The target was a DUF4351 domain-containing protein from Nostocaceae: MKEEGREQGQIGEAINLTIRLLTRKFGDIGEEKRSLICGLLLSVVQDLSEALLDFNNVHDLQVWLNNVKS

The starting binder was this nanobody, numbered sequentially along its chain: QVQLQESGGGLVQAGGSLRLSCAASGTIDNIQMMGWYRQAPGKERELVASITSNGRINYADSVKGRFTISRDNAKNTVYLQMNSLKPEDTAVYYCAVVIRDGYDYYRVYYYWGQGTQVTVSS

Modelled complex:
């Protein structure tokens, strides 16, 4: 059952699109990576949505996520 | 249904401190992130700090070293300790909780608190 009572806004839509694109490319990326993506700044999510075009595997996603805050 | 109870805002002089808290209750299985956004008049709502379900913490560059986010997992409560406050920190601060959909597990939903005003006078 889907519940209403929340406001998605620009960040929510960006997060949801990015997760869906990654899922389409690699299948379920897992709860850990989904959670990490939900904590990112909007500009970083936007960068990820472009960078994912060059990922070859889910490990590339993890490497990218590890480096975005270094 | 998710309920968020925020507290801790107010008026403070520059250099001062405030601590915000936000308790989440209701249908809160599958929390992905808890955090704080802020919105000043005429500006977009921006992330201030987040803590993910696996403990990853992110800060906006403008608050690094001054603000600290923490979470009490037993109470599903997130805190924002704001030190060395500046007039440019003046904004409405919103608690955000991100929850994964029970059906479309690739979809997440943002739930927002009512907002608490933080005003930093010079």
């Amino acid at each position: 059952m889907k519940e209403e009572g929340r406001e998605q806004g620009q960040i929510g839509e960006a997060i949801n699109l990015t997760i869906r694109l990654l899922t389409r490319k690699f299948g379920d990326i897992g709860e850990e990576k989904r959670s990490l993506i939900c904590g990112l700044l909007l500009s970083v999510v936007q960068d990820l949505s472009e960078a994912l075009l060059d990922f070859n595997n889910v490990h590339d996603l993890q490497v990218w996520l590890n480096n975005v805050k270094s | 249904q998710v309920q968020l109870q925020e507290s801790g805002g107010g008026l403070v002089q520059a250099g001062g401190s405030l601590r915000l808290s936000c308790a989440a209750s209701g249908t809160i299985d599958n929390i992905q992130m808890m955090g704080w956004y802020r919105q000043a008049p005429g500006k977009e709502r921006e992330l201030v700090a987040s803590i993910t379900s696996n403990g990853r913490i992110n800060y906006a560059d403008s608050v690094k070293g001054r603000f600290t986010i923490s979470r009490d997992n037993a109470k599903n409560t997130v805190y924002l300790q704001m030190n060395s406050l500046k007039p440019e920190d003046t904004a409405v601060y919103y608690c955000a909780v991100v929850i994964r959909d029970g059906y479309d597990y690739y979809r997440v939903y943002y739930y927002w608190g009512q907002g608490t005003q933080v005003t930093v006078s010079s």

All structures and outcomes here were predicted by computation, and none was measured in an experiment.

## Y103D, V108H and Y110H

Predicted binding fell after Y103D, V108H and Y110H, all in the binder's CDR3 loop. In the starting baseline, Tyr110 lay against the target's Ile11, Gly12 and Ile15, Val108 touched target Cys38, and Tyr103 had no consistent partner. The candidate could not be placed reliably, perhaps because polar histidines suited those nonpolar surfaces poorly.

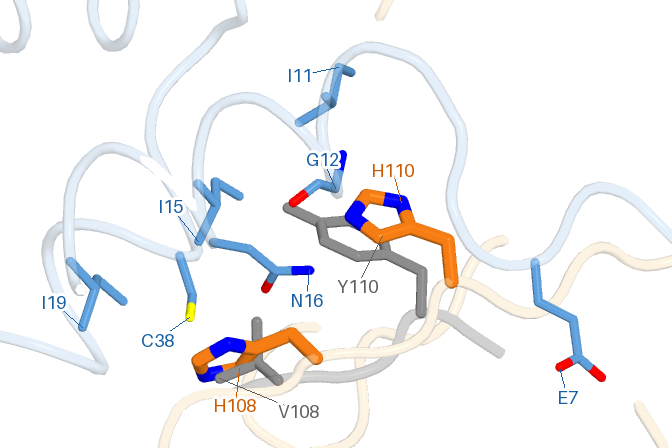
Y110H and V108H, with old side chains in gray, new ones in orange, and target residues including Ile11, Ile15 and Cys38 in blue. Here and below, any dashes link polar atoms that lie close in one sampled model; the discussion ignores those that don't recur across predictions.

## Q32D and V108I

The Q32D and V108I replacements decreased the nanobody's predicted affinity. Gln32 in CDR1 had hydrogen-bonded to target Glu31, which an aspartate might repel, while isoleucine added bulk near target Cys38. Without a dependable model of the complex, neither explanation could be confirmed.

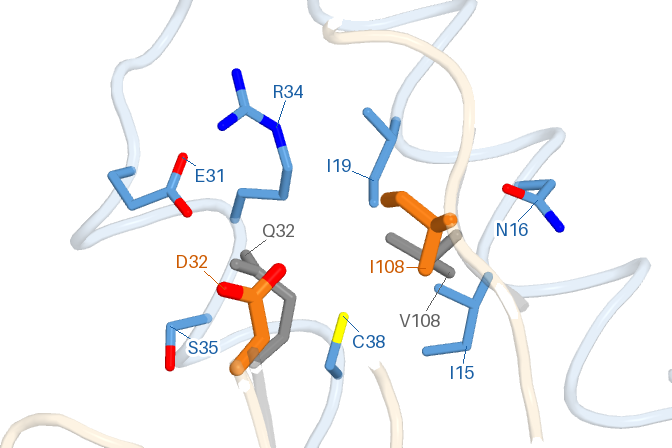
V108I and Q32D laid onto the baseline pose, near target Asn16, Glu31 and Cys38.

## S50H, T52S and R56Y

The S50H, T52S and R56Y candidate was expected to bind less tightly than the baseline. In CDR2, Ser50 and Arg56 had hydrogen-bonded to the target backbone at Gly39 and Leu65, respectively, and Thr52 had rested on target Ser35. The new rings may have disrupted those bonds, though their placement was uncertain.

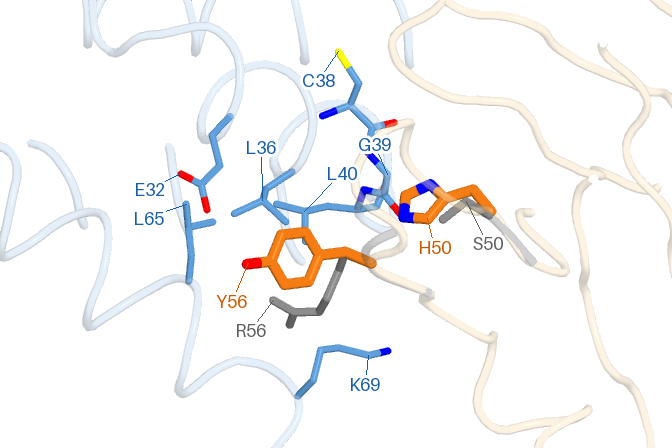
R56Y and S50H overlaid on the baseline pose, with target Leu36, Gly39 and Leu65.

## Y110F

Predicted binding improved greatly after Y110F. Removing the hydroxyl cost hydrogen bonding to the backbone of target Cys38, and a backbone link to target Glu7 also dropped out. Yet Phe110 still sat against the target's Ile11, Gly12 and Ile15, suggesting that this hydrophobic patch preferred a wholly nonpolar ring. This candidate became the baseline.

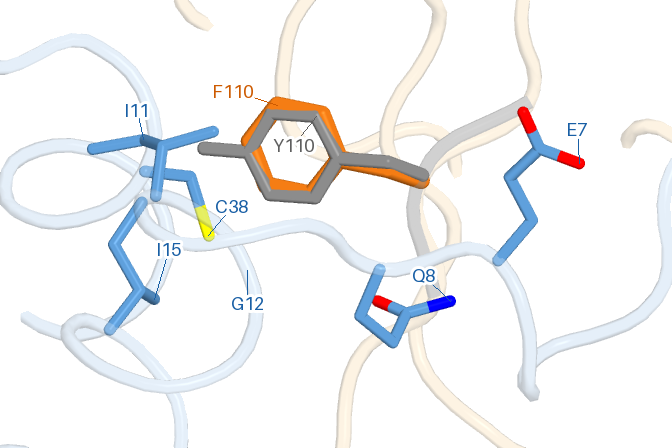
Y110F among target Ile11, Gly12, Ile15 and Cys38.

## Q32Y, T52Q and S53N

Together, Q32Y, T52Q and S53N sharply decreased computed affinity. The binder's Gln32, Thr52 and Ser53 had all met Ser35 on a target helix, through hydrogen bonds or packing. Each replacement was larger, so crowding was a plausible cause, but no trustworthy arrangement emerged.

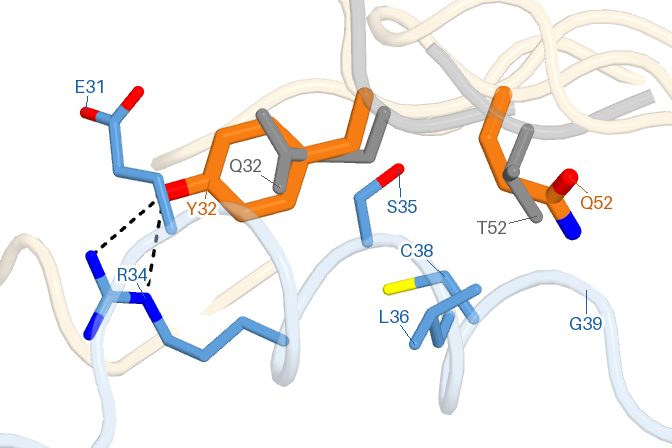
Q32Y and T52Q near target Glu31, Ser35 and Cys38.

## T52R

The T52R candidate was expected to bind far more weakly than the baseline. Compact Thr52 had fitted against target Ser35, and with arginine the nanobody found no convincing position. A long, charged side chain was probably hard to accommodate so close to the helix.

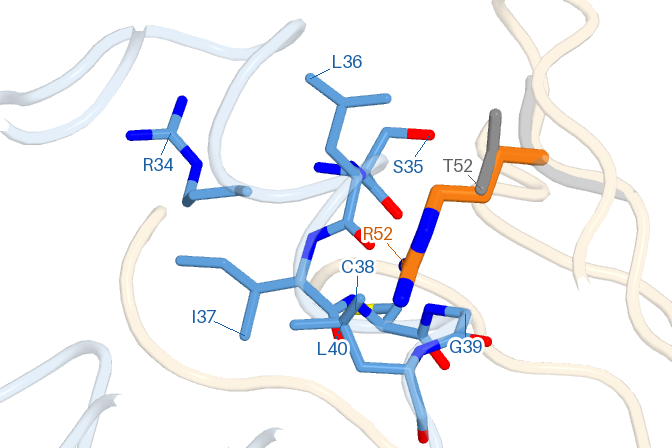
T52R superimposed on the baseline pose, beside target Ser35, Leu36 and Gly39.

## N54S

Modelled binding was essentially unchanged after N54S. Asn54 in CDR2 had leaned on target Leu36, whereas the shorter serine only grazed it and its neighbors Glu32 and Ser35. Elsewhere, binder Asp104 gained a salt bridge to target Arg20. The asparagine's packing seemed dispensable, but the baseline stayed as it was.

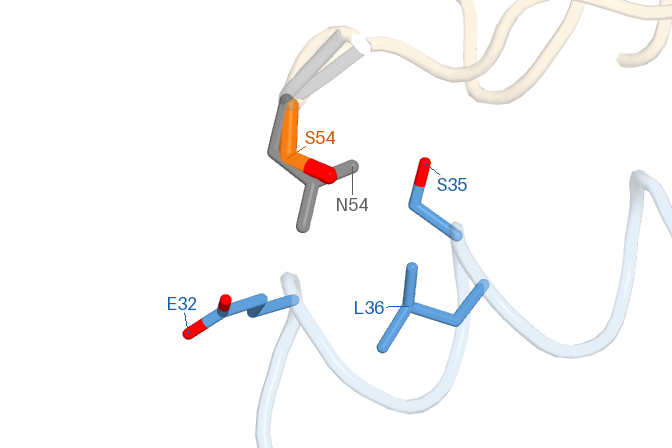
N54S beside target Glu32, Ser35 and Leu36.

## S50G, S53E and V98L

The S50G, S53E and V98L replacements cut predicted affinity steeply. They removed the serine hydroxyls that had bonded to target Gly39 and Ser35, and enlarged a side chain touching target Cys38. Lost hydrogen bonds or crowding could have been responsible; the modelled complex was too uncertain to tell.

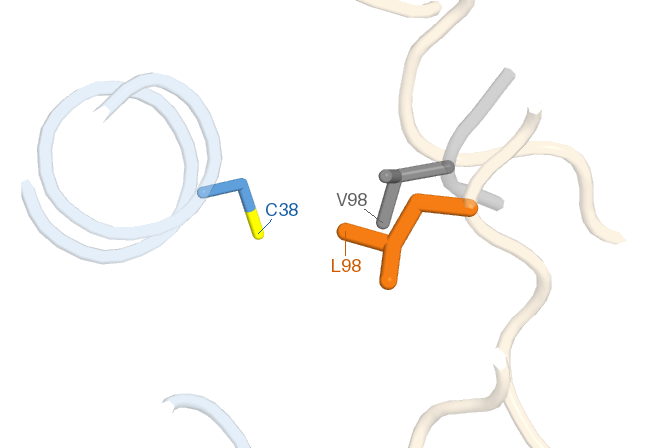
V98L next to target Cys38.

## Y106H and Y109E

The Y106H and Y109E candidate was expected to bind more tightly than the baseline. Tyr109 had only brushed target Gln8, but Glu109 hydrogen-bonded to it and formed a salt bridge with target Arg6. His106 kept the tyrosine's contact with target Thr23 and also reached target Arg20. The charge pairing was an appealing explanation, although neither replacement was tried alone. Both entered the baseline.

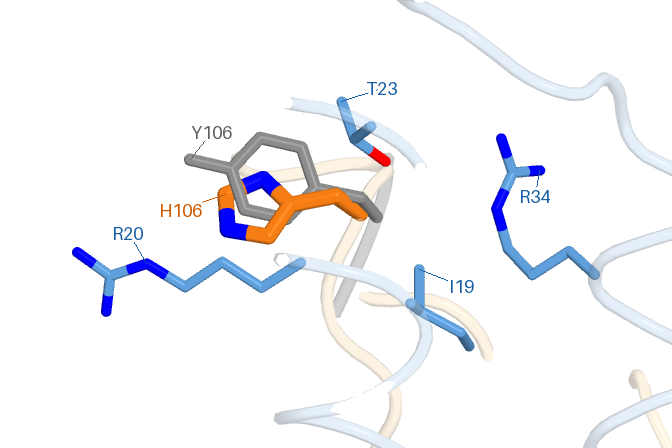
Y106H with target Ile19, Arg20, Thr23 and Arg34.

## S53Y, Y105N and V108A

Computed binding dropped sharply after S53Y, Y105N and V108A. Tyrosine put a large ring where Ser53 had bonded to target Ser35. The other replacements shrank side chains that had rested on the target, Tyr105 on its Asp28 and Val108 on its Arg34 and Cys38. Crowding and lost packing may have combined, though the new contacts were unresolved.

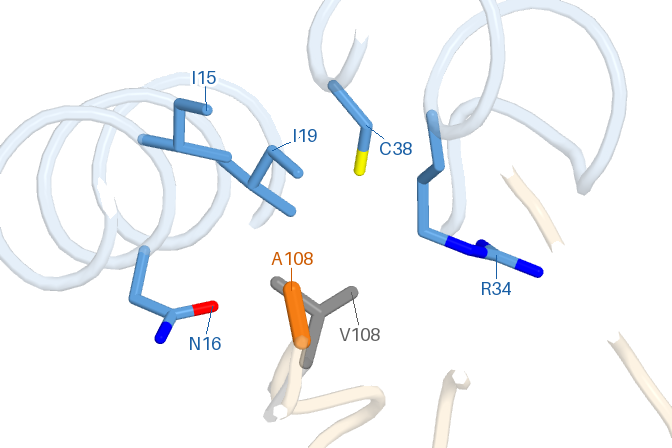
V108A amid target Asn16, Arg34 and Cys38.

## M33L, N54K and R56V

The M33L, N54K and R56V replacements greatly decreased modelled affinity. Met33 had touched target Cys38, while Asn54 and Arg56 both met target Leu36. Branched leucine and valine may have lacked the reach of the flexible originals, but there was no reliable pose to check this against.

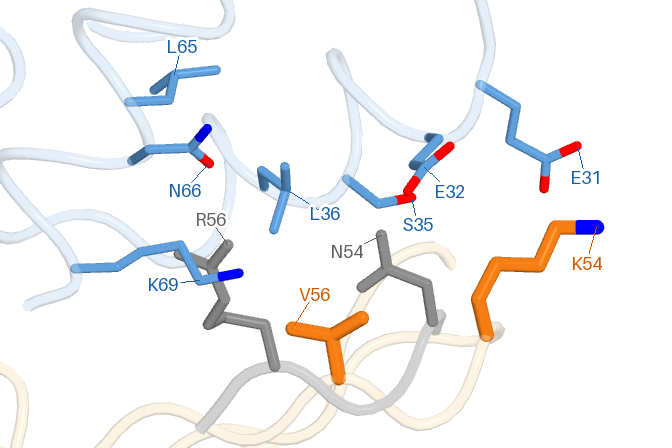
R56V and N54K near target Glu32, Leu36 and Leu65.

## N58M and R107S

The N58M and R107S candidate was predicted to bind less well than the baseline. Met58 exchanged the asparagine's hydrogen bond to the target's Gly39 backbone for packing against target Leu40 and Leu41. Binder position 107 hardly reached target Asn16 in either form, and Phe110 lost its packing on target Gln8. The added hydrophobic contact may not have repaid the missing bond.

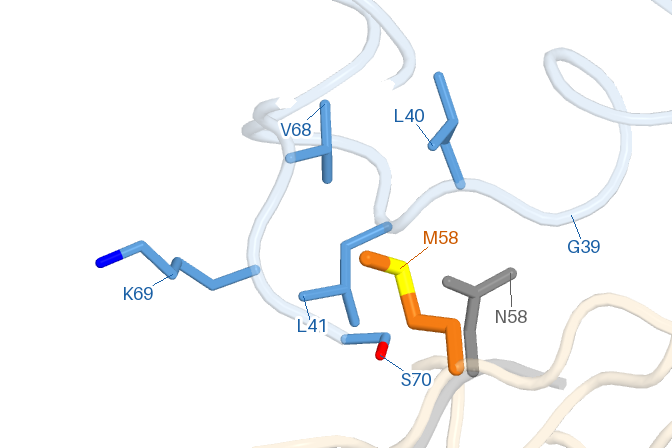
N58M beside target Gly39, Leu40 and Leu41.

## F110D

Predicted binding was much reduced after F110D. Phe110 had covered the target's Gln8, Ile11, Gly12 and Ile15, and with aspartate no credible complex formed in the model. The likely problem was replacing a broad nonpolar surface with a small charged group that is costly to pull out of water.

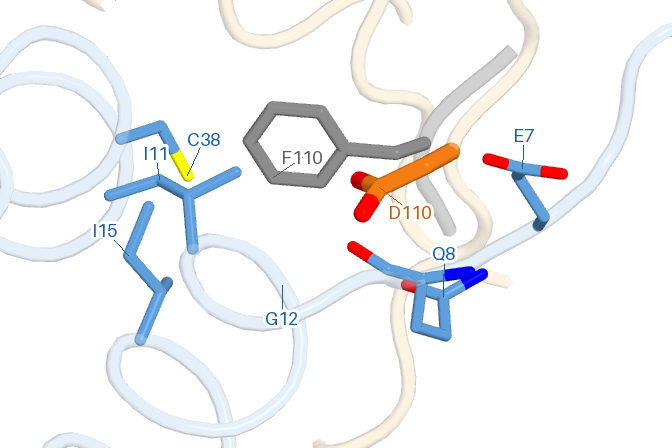
F110D laid onto the baseline pose, facing target Ile11, Gly12 and Ile15.

## R100P and F110M

The R100P and F110M replacements left computed affinity about the same. Met110 kept the backbone hydrogen bonds but packed only against target Ile11. Proline gave up Arg100's salt bridge to target Glu31, while also removing a positive charge close to target Arg34. Binder Asn30 and Gln32 made new contacts with that glutamate, so gains and losses may have balanced. Neither replacement was kept.

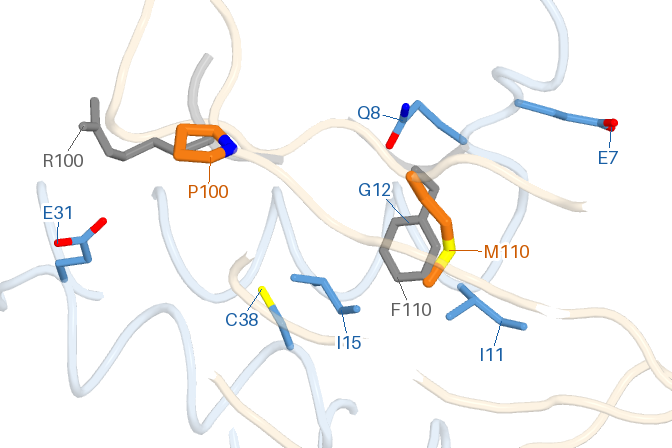
F110M and R100P with target Ile11, Ile15 and Glu31.

## M33F and N54W

The M33F and N54W candidate was expected to hold the target far less tightly than the baseline. Rigid aromatic rings replaced the slimmer side chains that had met target Cys38 and Leu36. They may have been too bulky for that helix face, although the binding geometry remained unclear.

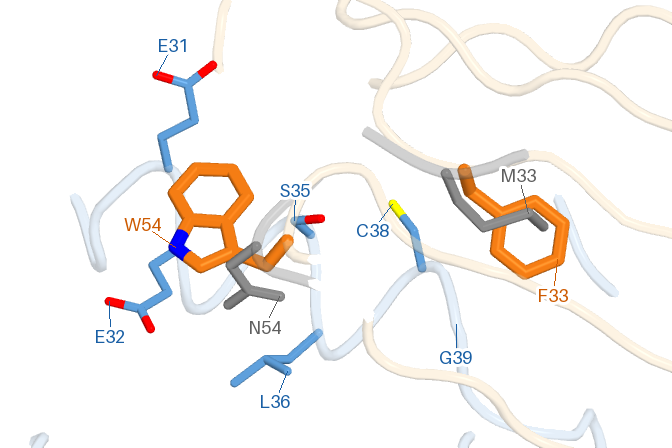
N54W and M33F around target Ser35, Leu36 and Cys38.

## I28L, Q32L and T52V

Modelled binding improved after I28L, Q32L and T52V. Leu32 lost glutamine's hydrogen bond to target Glu31 but lay along the target's Glu31, Ser35 and Cys38, keeping its backbone bond to that serine. Val52, with a methyl in place of threonine's hydroxyl, touched target Leu36 as well as Ser35. Binder position 28 had no steady partner before or after, and Arg100 no longer sat close to the like charge of target Arg34. Better nonpolar packing plausibly helped, though no replacement was isolated. All three joined the baseline.

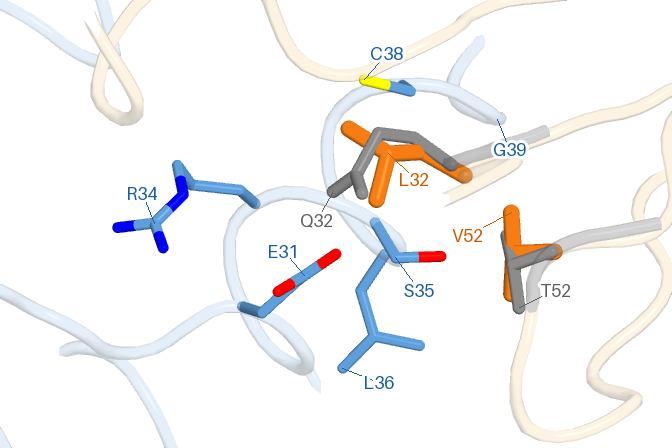
Q32L and T52V along target Glu31, Ser35, Leu36 and Cys38.

## L32V, S50D and N58D

The L32V, S50D and N58D replacements severely decreased predicted affinity. Ser50 and Asn58 had both hydrogen-bonded to the target's Gly39 backbone. Aspartates normally cannot donate such bonds and might repel each other, while valine offered less reach than Leu32. These remained guesses, since the candidate had no well-defined placement.

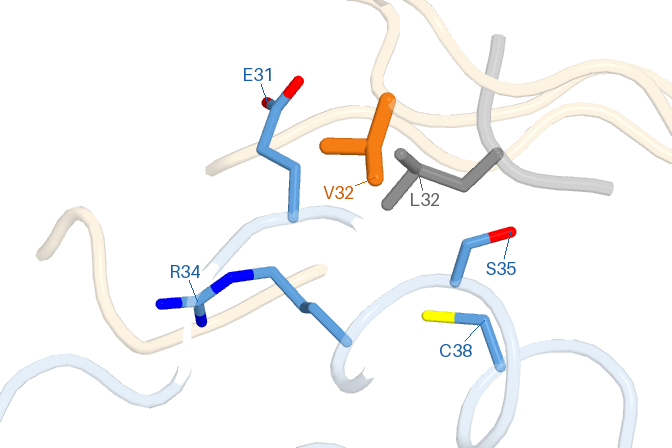
L32V near target Glu31, Ser35 and Cys38.

## What the target wanted

The best design carried I28L, Q32L, T52V, Y106H, Y109E and Y110F. It had a confidently modelled interface and was predicted to bind far better than the starting nanobody.

Its sequence was: QVQLQESGGGLVQAGGSLRLSCAASGTLDNILMMGWYRQAPGKERELVASIVSNGRINYADSVKGRFTISRDNAKNTVYLQMNSLKPEDTAVYYCAVVIRDGYDYHRVEFYWGQGTQVTVSS

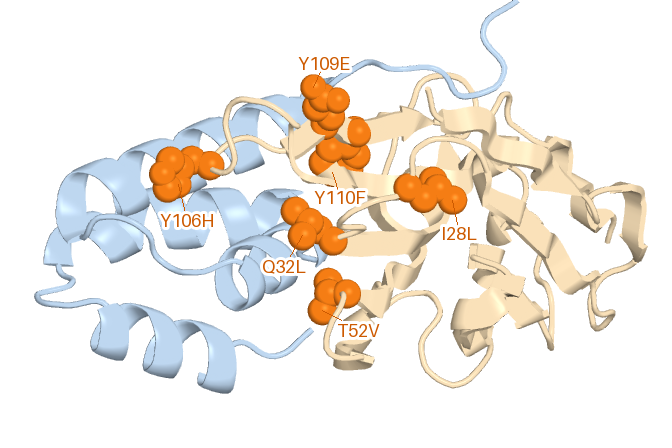
The final complex, with the target pale blue, the binder pale orange and side chains that differ from the start as orange spheres.

The predictions most clearly favored a large nonpolar side chain at binder position 110, facing target Ile11 and Ile15. Phenylalanine beat tyrosine, methionine was tolerated alongside R100P, and aspartate fared badly. Nearby, they favored Glu109, paired with target Arg6, in combination with His106.

Along the target helix from Glu31 to Gly39, they favored modest hydrophobic side chains, Leu32 and Val52, which arrived together. The best design also kept Met33, Val98 and Val108 around target Cys38, and Ser50, Ser53, Arg56 and Asn58 as hydrogen-bonding partners. Evidence for retaining these came only from combined replacements.

Besides aspartate at binder position 110, the predictions argued most directly against arginine at 52. More tentatively, they discouraged new aromatic bulk against that helix and acidic side chains beside target Glu31 or Gly39.